This tutorial's target is a universal stress protein from Gryllotalpicola, and the sequence shown may be only one domain of it.

Target sequence: MNEYSAVNPEIVVGIDGSPEALGALREALRLADALDGKVRVICAWAWPVGQGFVAGPPINWNPESDALEILATSLRKVEVPAGVEVTTEAVYGDAAEILIEASQRAYMVLTGSTGAGMARALFLGSVSTRVAQRAACPVLVWRPSAVGLAADSALREELALNL

Starting binder, a 67-residue minibinder: MSIEELAELAEEYASSDIVIYVEPEQENGRFLLILEDKDGNILTVISAKPNEEDFEKMRDVFDIYAR

Computed backbone of the complex, before any changes:
Amino acid sequence: MNEYSAVNPEIVVGIDGSPEALGALREALRLADALDGKVRVICAWAWPVGQGFVAGPPINWNPESDALEILATSLRKVEVPAGVEVTTEAVYGDAAEILIEASQRAYMVLTGSTGAGMARALFLGSVSTRVAQRAACPVLVWRPSAVGLAADSALREELALNL
Amino acid sequence: MSIEELAELAEEYASSDIVIYVEPEQENGRFLLILEDKDGNILTVISAKPNEEDFEKMRDVFDIYAR
Repeated sequence: MNEYSAVNPEIVVGIDGSPEALGALREALRLADALDGKVRVICAWAWPVGQGFVAGPPINWNPESDALEILATSLRKVEVPAGVEVTTEAVYGDAAEILIEASQRAYMVLTGSTGAGMARALFLGSVSTRVAQRAACPVLVWRPSAVGLAADSALREELALNL
Repeated sequence: MSIEELAELAEEYASSDIVIYVEPEQENGRFLLILEDKDGNILTVISAKPNEEDFEKMRDVFDIYAR
């Protein structure tokens, strides 16, 4: 069975808790609303390696829980348009590879211009660069702008502190 | 798909207070579309393959931005 009801375009957005990722999420929702599509929100997670935990992570700590919290917090900070279906997924692995794989079935992938602690040039964050260079669909690398931030003073303030 | 089709898309946006520049993305066979406002601030960057499927998606997206 490879035929179902009409396929709504799926927009995939990768988030990591950064202000740029939140901007990408807002843009993904806006595009999906206009396209009668849906949004798949992905937050990648992995076990820390060489992070000062000689015997492994602390007792009762789970990096997947951190990813789930990022997903929940990010969705609380945005307005989801009526009629836009949103799914969230915490996925184990490398963020860029996960987004590249998701691009095989996505209409478009959105990422922030920088991840946590990355450079401020065009889209020179390692995840956004790798995704933009290798994805099977168009990749929009979201950047803050005065026009795109005019209605959200909290997001604008947060992004300004990171520049 | 051709640079002419991308340039046509860019010209459509130029009439809406947004300017689009088209550049080859290094030597990987992709293109970068760089959206700027009229003051020269970069609004977004879109990376796409030079094929018909990606071009149709880009046309749809830019129509949304032109609204």

The structures and the changes in binding described here all come from computation; none was measured in an experiment.

The first round makes one edit, Y65→V, near the end of the binder's helix 2. Y65 hydrogen-bonds to the target's E27. The edit is predicted to weaken binding, so the running best keeps Y65. V65 only grazes the target's E27 and R30, and the binder's M58 also loses its packing against the target's P138. Valine is smaller and has no hydroxyl group, which probably explains the lost hydrogen bond.

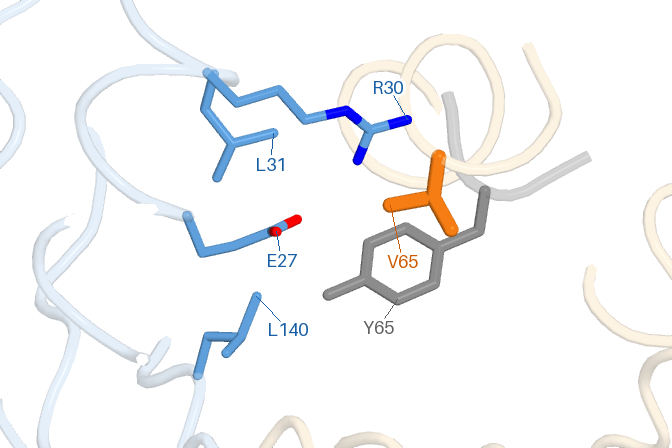
Y65→V, with the old side chain in gray, the new one in orange and the target's E27, R30, L31 and L140 in blue. Here and below, any dashes link polar atoms that lie close in one sampled model; the text counts only contacts that most of the models share.

The next round tries V45→T in strand 3. V45 pairs with the target's V141, backbone to backbone. The edit is expected to leave affinity about the same, and the running best does not change. T45 keeps the backbone pairing, though M58 again loses its packing on the target's P138. The likely reason for the small effect is that valine and threonine are similar in size and the strand pairing doesn't depend on the side chain.

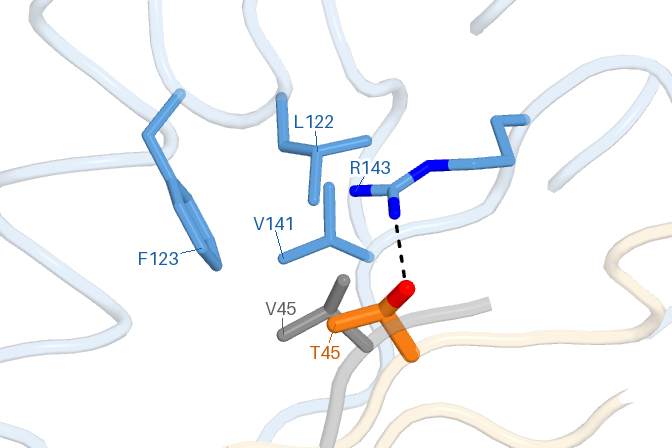
V45→T beside the target's L122, F123, V141 and R143.

Three edits in helix 2 now come together: K57→M + M58→L + Y65→L. The side chain of K57 hydrogen-bonds to the backbone of the target's Y107 and packs on Y107 and P138; M58 also packs on P138, and Y65 bonds to E27. Together they are expected to hurt, and the running best stays as it was. M57 packs on the target's Y4, Y107 and P138, L58 just brushes M108, and L65 packs on L31. The new nonpolar contacts may not repay the lost hydrogen bonds of K57 and Y65, but the round cannot say which edit costs most.

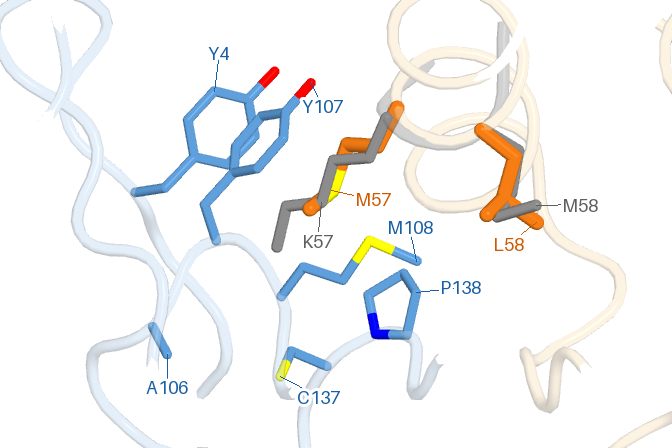
K57→M and M58→L, near the target's Y4, A106, Y107, M108, C137 and P138.

The following round makes the edit I46→Y in strand 3, where I46 packs on the target's L140. This is predicted to weaken binding, and I46 stays. Y46 still packs on L140 and adds P138, while the binder's N28 gains a hydrogen bond to the backbone of the target's Q133. The contacts therefore don't explain the loss; a larger, more polar side chain may simply suit this nonpolar spot less well.

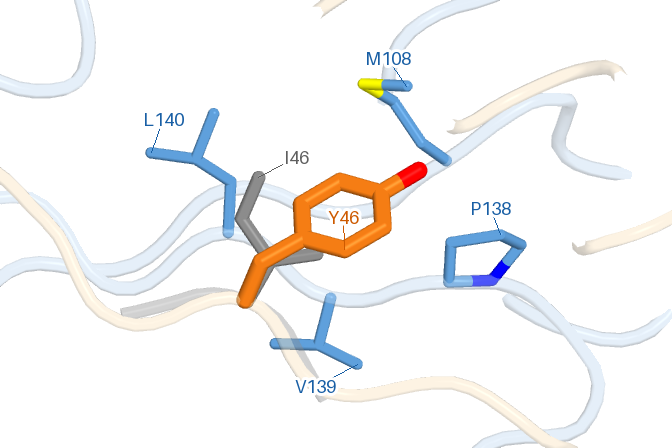
I46→Y, with the target's M108, P138, V139 and L140.

Next comes T44→I + V45→I + D60→A. T44 packs on the target's L140, V45 pairs with V141 through its backbone, and D60, in helix 2, hydrogen-bonds to Y107. The trio is expected to make little difference to affinity, and none of it is carried forward. I44 packs on L140 and W142, and I45 keeps the strand pairing while packing on F123. A60 hardly touches the target. Added nonpolar contact in the strand may offset the lost hydrogen bond, though the edits can't be separated here.

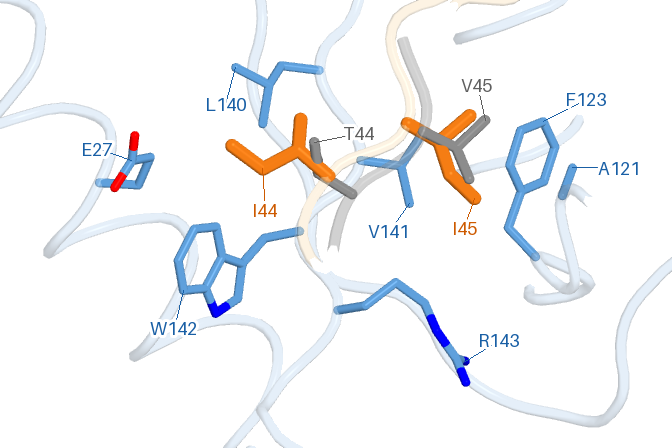
T44→I and V45→I, near the target's E27, A121, F123, L140, V141, W142 and R143.

Another triple follows: R30→P + V45→P + I46→R. R30, in a loop, reaches the backbone of the target's A132 and A135 with side-chain hydrogen bonds and packs on A132 and Q133. V45 pairs with V141, and I46 packs on L140. The set is predicted to weaken binding severely, so all of it is dropped. The model no longer places the binder reliably, which leaves no new contacts to interpret. The lost arginine, a proline in a pairing strand and a charge at a nonpolar spot could each contribute.

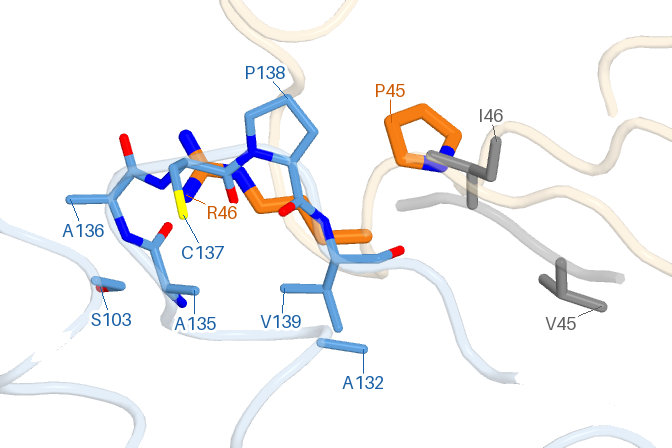
V45→P and I46→R, shown against the target's S103, A132, A135, A136, C137, P138 and V139.

The round after that combines L32→Y + D54→Y + R67→N. L32, in strand 2, packs on the target's F123; D54, in helix 2, packs on P138; R67, in the final loop, only skims A34. The combination is expected to reduce affinity, and the running best is unchanged. Y54 hydrogen-bonds to the backbone of the target's A136 and C137 and packs on C137 and P138, but Y32 and N67 hold no lasting contact. Losing the nonpolar contact of L32 may outweigh what Y54 gains, though that remains a guess.

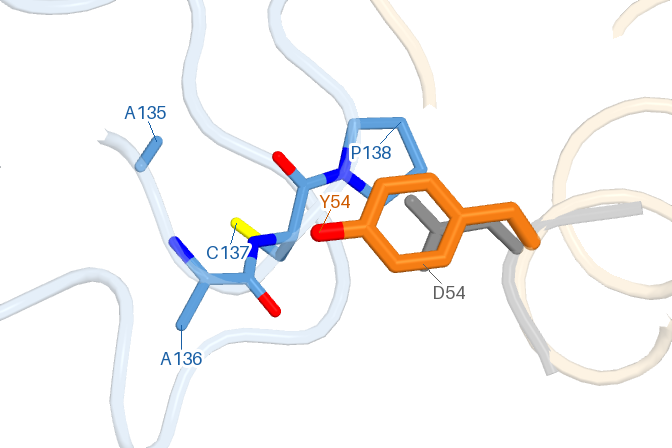
D54→Y, near the target's A135, A136, C137 and P138.

R67→K is now tried alone. R67 comes only loosely near the target's A34. Binding is predicted to stay about the same, and R67 is kept. K67 has no lasting contact with the target. The edit preserves the positive charge, and there was little contact to lose.

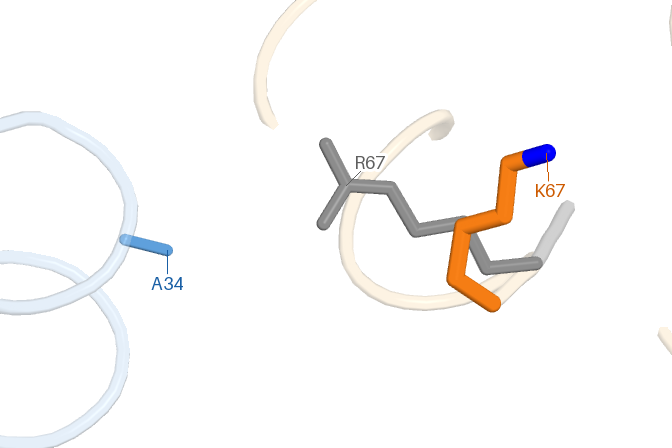
R67→K, with the target's A34.

The next edit is K57→W. K57 hydrogen-bonds to the backbone of the target's Y107 and packs on Y107 and P138. The change is expected to hurt badly, and K57 stays. The binder has no dependable placement in the model, so W57 can't be assigned contacts. Tryptophan is bulky and lacks lysine's charge and flexible polar end, which probably makes it a poor substitute here.

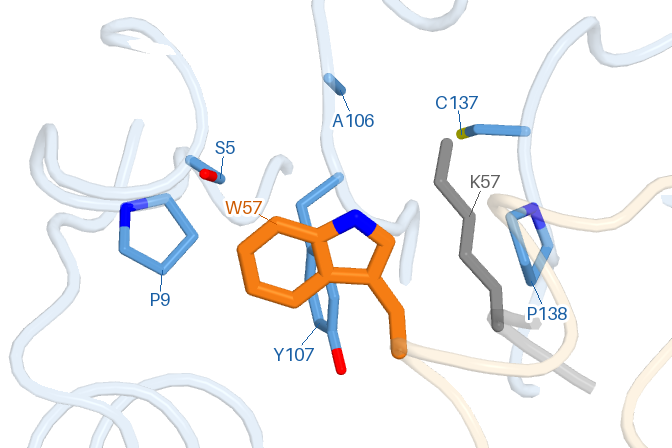
K57→W, near the target's S5, P9, A106, Y107, C137 and P138.

The edit D17→N follows, in a loop where D17 has no lasting contact with the target. It is predicted to strengthen binding, and N17 joins the running best. N17 doesn't settle against the target either, so the contacts don't explain the gain. The edit removes a negative charge, but whether that is the cause is unknown.

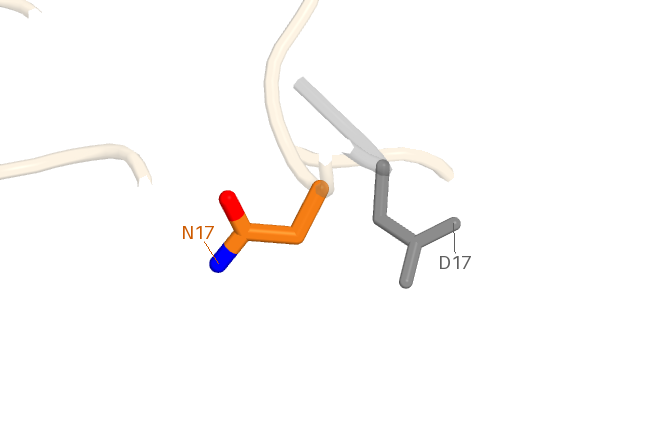
D17→N, at a position with no target residue close enough to be drawn.

With N17 in place, the next round tests D60→R in helix 2, where D60 hydrogen-bonds to the target's Y107. Affinity is expected to stay level, and D60 is retained. R60 packs on the target's L35 instead, and the binder's I46 gains packing on M108. These contacts may make up for the lost hydrogen bond, even with the charge reversed.

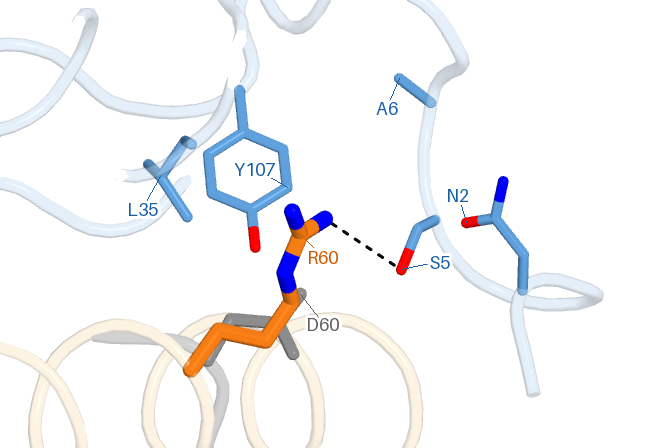
D60→R, near the target's N2, S5, A6, L35 and Y107.

E25→D + E56→Q + I64→M are then made together. E25, in a loop, is only marginally in touch with the target's A132 and Q133. E56, in helix 2, hydrogen-bonds to N2 and packs on N2 and Y4, while I64 packs on L31, A34 and L35. The set is predicted to weaken binding, and the running best remains N17 alone on the starting sequence. D25 loses its slight contact, Q56 scarcely reaches Y107, and M64 shifts to E27, R30 and L31. The loss of E56's charge and contacts may matter, but I64→M is not ruled out.

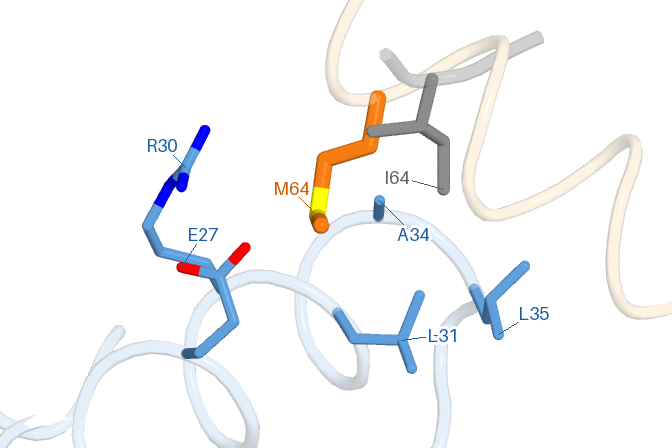
I64→M, near the target's E27, R30, L31, A34 and L35.

Next, E23→D + N28→D + V61→K. E23 and N28, both in loops, lie at the edge of contact with the target's R120 and Q133 respectively, and V61, in helix 2, packs on M108. Together they are expected to reduce affinity drastically, and none is kept. The model gives no trustworthy placement. A charged lysine facing nonpolar M108 is a plausible culprit, but the edits were not separated.

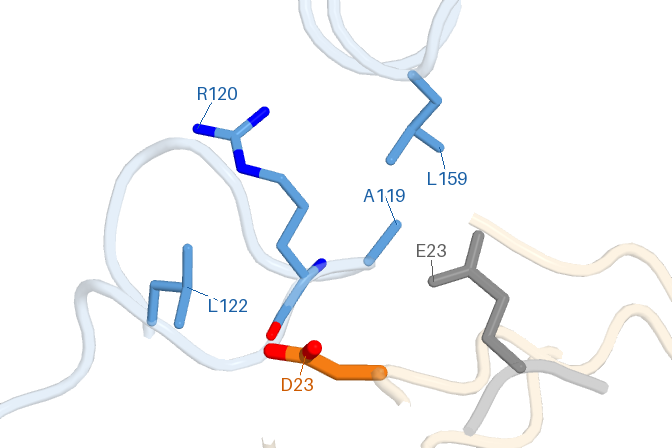
E23→D, near the target's A119, R120, L122 and L159.

N28→S is then made alone, at the loop position that only lightly meets the target's Q133. It is predicted to leave binding about the same, and N28 stays. S28 has the same faint contact, which fits the swap of one small polar side chain for another.

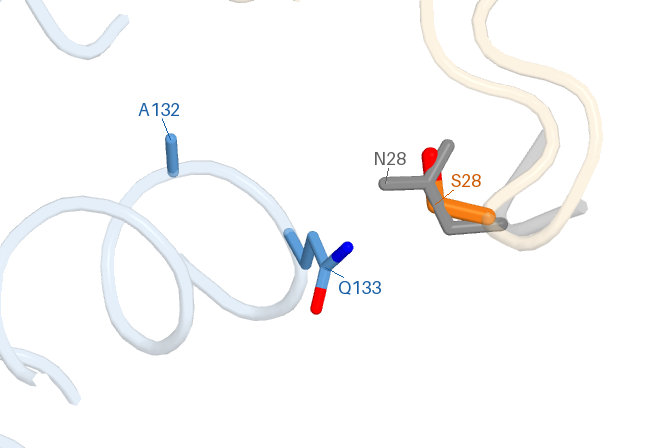
N28→S, with the target's A132 and Q133.

The next round returns to helix 2 with Y65→K, replacing the tyrosine that hydrogen-bonds to the target's E27. The edit is expected to hurt severely, and Y65 is kept. No reliable placement emerges. Lysine's charge might seem suited to E27, but it lacks the aromatic ring and brings a positive charge close to the target's R30.

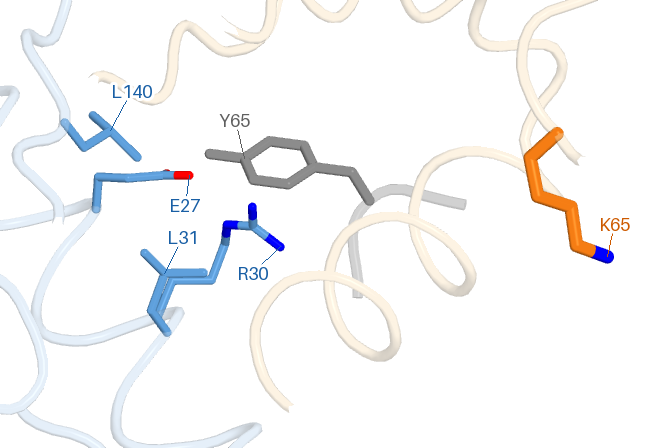
Y65→K, near the target's E27, R30, L31 and L140.

E25→D is next tested by itself; E25 has only slight contact with the target's A132 and Q133. Affinity is expected to hold about steady, and E25 stays. D25 has no lasting contact, while N28 packs on Q133 and the binder's E53 packs on Y4. The charge is unchanged, and this edit alone does not account for the loss when it was combined with E56→Q and I64→M.

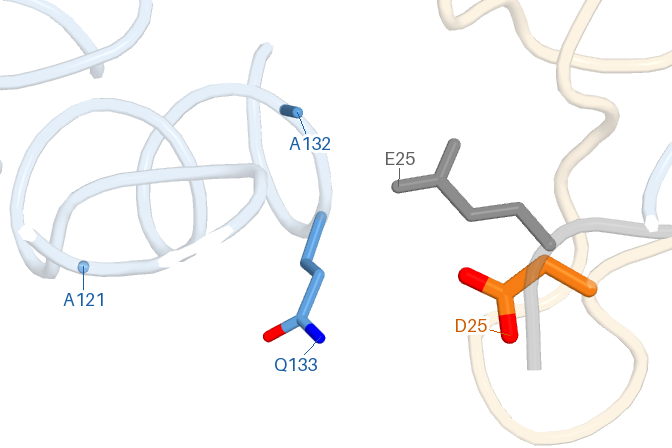
E25→D, near the target's A121, A132 and Q133.

Another combination follows: Y21→W + A48→G + R67→H. Y21, in strand 1, is barely within reach of the target's R156; A48, in strand 3, packs on P138; R67 just meets A34. The trio is predicted to weaken binding, and the running best does not move. W21 and H67 keep no lasting contact, and G48 hardly meets P138. Elsewhere, R30 loses its packing on A132 and K57 its hydrogen bond to the backbone of Y107. Glycine's missing side chain may contribute, but no edit can be singled out.

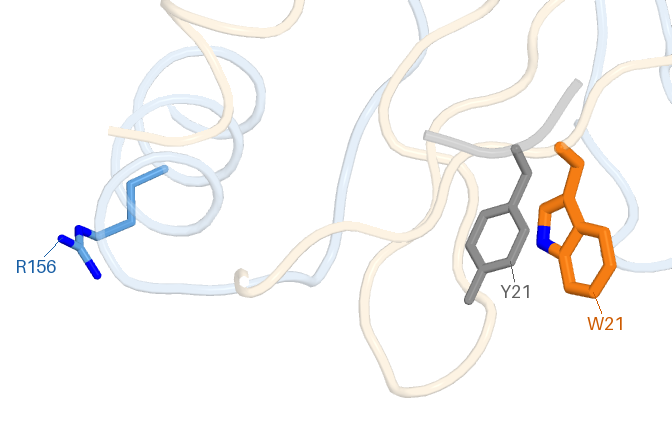
Y21→W, with the target's R156.

The round after this edits strand 3: L43→A + T44→M + S47→Y. L43 has no lasting contact, and T44 packs on the target's L140. S47 packs on A132, hydrogen-bonds to its backbone, and pairs with V139 through its own backbone. The set is predicted to strengthen binding greatly, and all of it joins N17 in the running best. The binder shifts on the target. A43 gains backbone pairing with R143, and M44 packs on E27, L140 and W142. Y47 packs on L124, A132 and V141, bonds to the backbone of L159, and keeps its pairing with V139. Larger side chains at 44 and 47 probably bury more nonpolar surface, but the credit can't be divided.

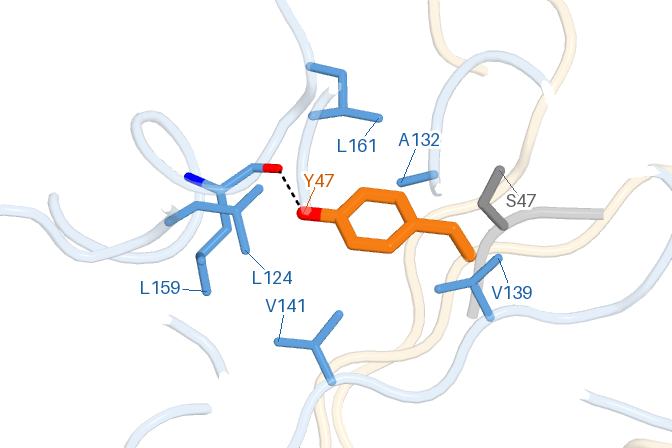
S47→Y, near the target's L124, A132, V139, V141, L159 and L161.

Against this new running best, N28→T + E36→R + K49→L are tried. N28 grazes the target's Q133. E36, in strand 2, packs on G148 and L149 and hydrogen-bonds to the backbone of L149 and A150; K49, in a loop, bonds to the backbone of A136. Together they are expected to reduce affinity, and none is adopted. The binder shifts again, T28 packs on Q133, R36 has no lasting contact, and L49 only brushes A135. The lost polar contacts of E36 and K49 are a likely cause, though their shares are unknown.

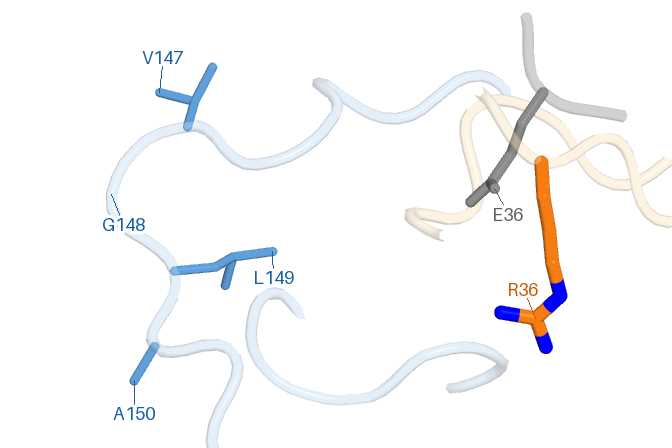
E36→R, near the target's V147, G148, L149 and A150.

The overall best is therefore the starting design with D17→N + L43→A + T44→M + S47→Y, and it is predicted to bind far more strongly than the start.

Final binder: MSIEELAELAEEYASSNIVIYVEPEQENGRFLLILEDKDGNIAMVIYAKPNEEDFEKMRDVFDIYAR

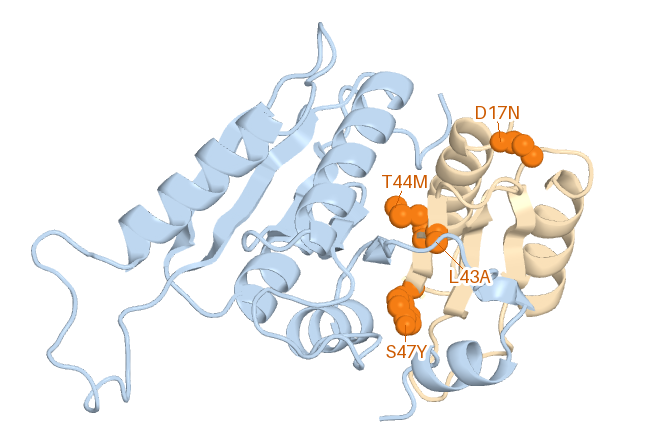
The whole final complex, with the target in pale blue, the binder in pale orange and the side chains that differ from the start as orange spheres.

What the predictions favor for this target is a binder strand that pairs with the target's edge, backed by a helix with both polar and nonpolar anchors. In strand 3, position 45 tolerates threonine and probably isoleucine, since its main role is backbone pairing with V141. Position 46 favors isoleucine against L140 over tyrosine. Large side chains at 44 and 47, methionine and tyrosine, belong to the most successful combination, but their separate worth is untested.

In helix 2, position 57 favors lysine, which can reach the backbone of Y107, and position 65 favors tyrosine beside E27, R30 and L31. Nonpolar side chains suit 61 and 64, facing M108 and the L31, A34 and L35 patch, though the evidence there comes from combined edits. Position 60 is forgiving: its hydrogen bond to Y107 seems dispensable.

Around the edges, R30, E36 and K49 offer side-chain hydrogen bonds to the target's backbone and look worth keeping, again with the doubt that combined edits leave. Small changes at 25, 28 and 67 matter little when made alone. The predictions advise against tryptophan at 57 and lysine at 65, and give reason for caution with proline in the pairing strand or charge at 46 and 61. New contacts alone are no guarantee, as I46→Y shows, and D17→N is a reminder that a predicted gain can come from a residue that never touches the target.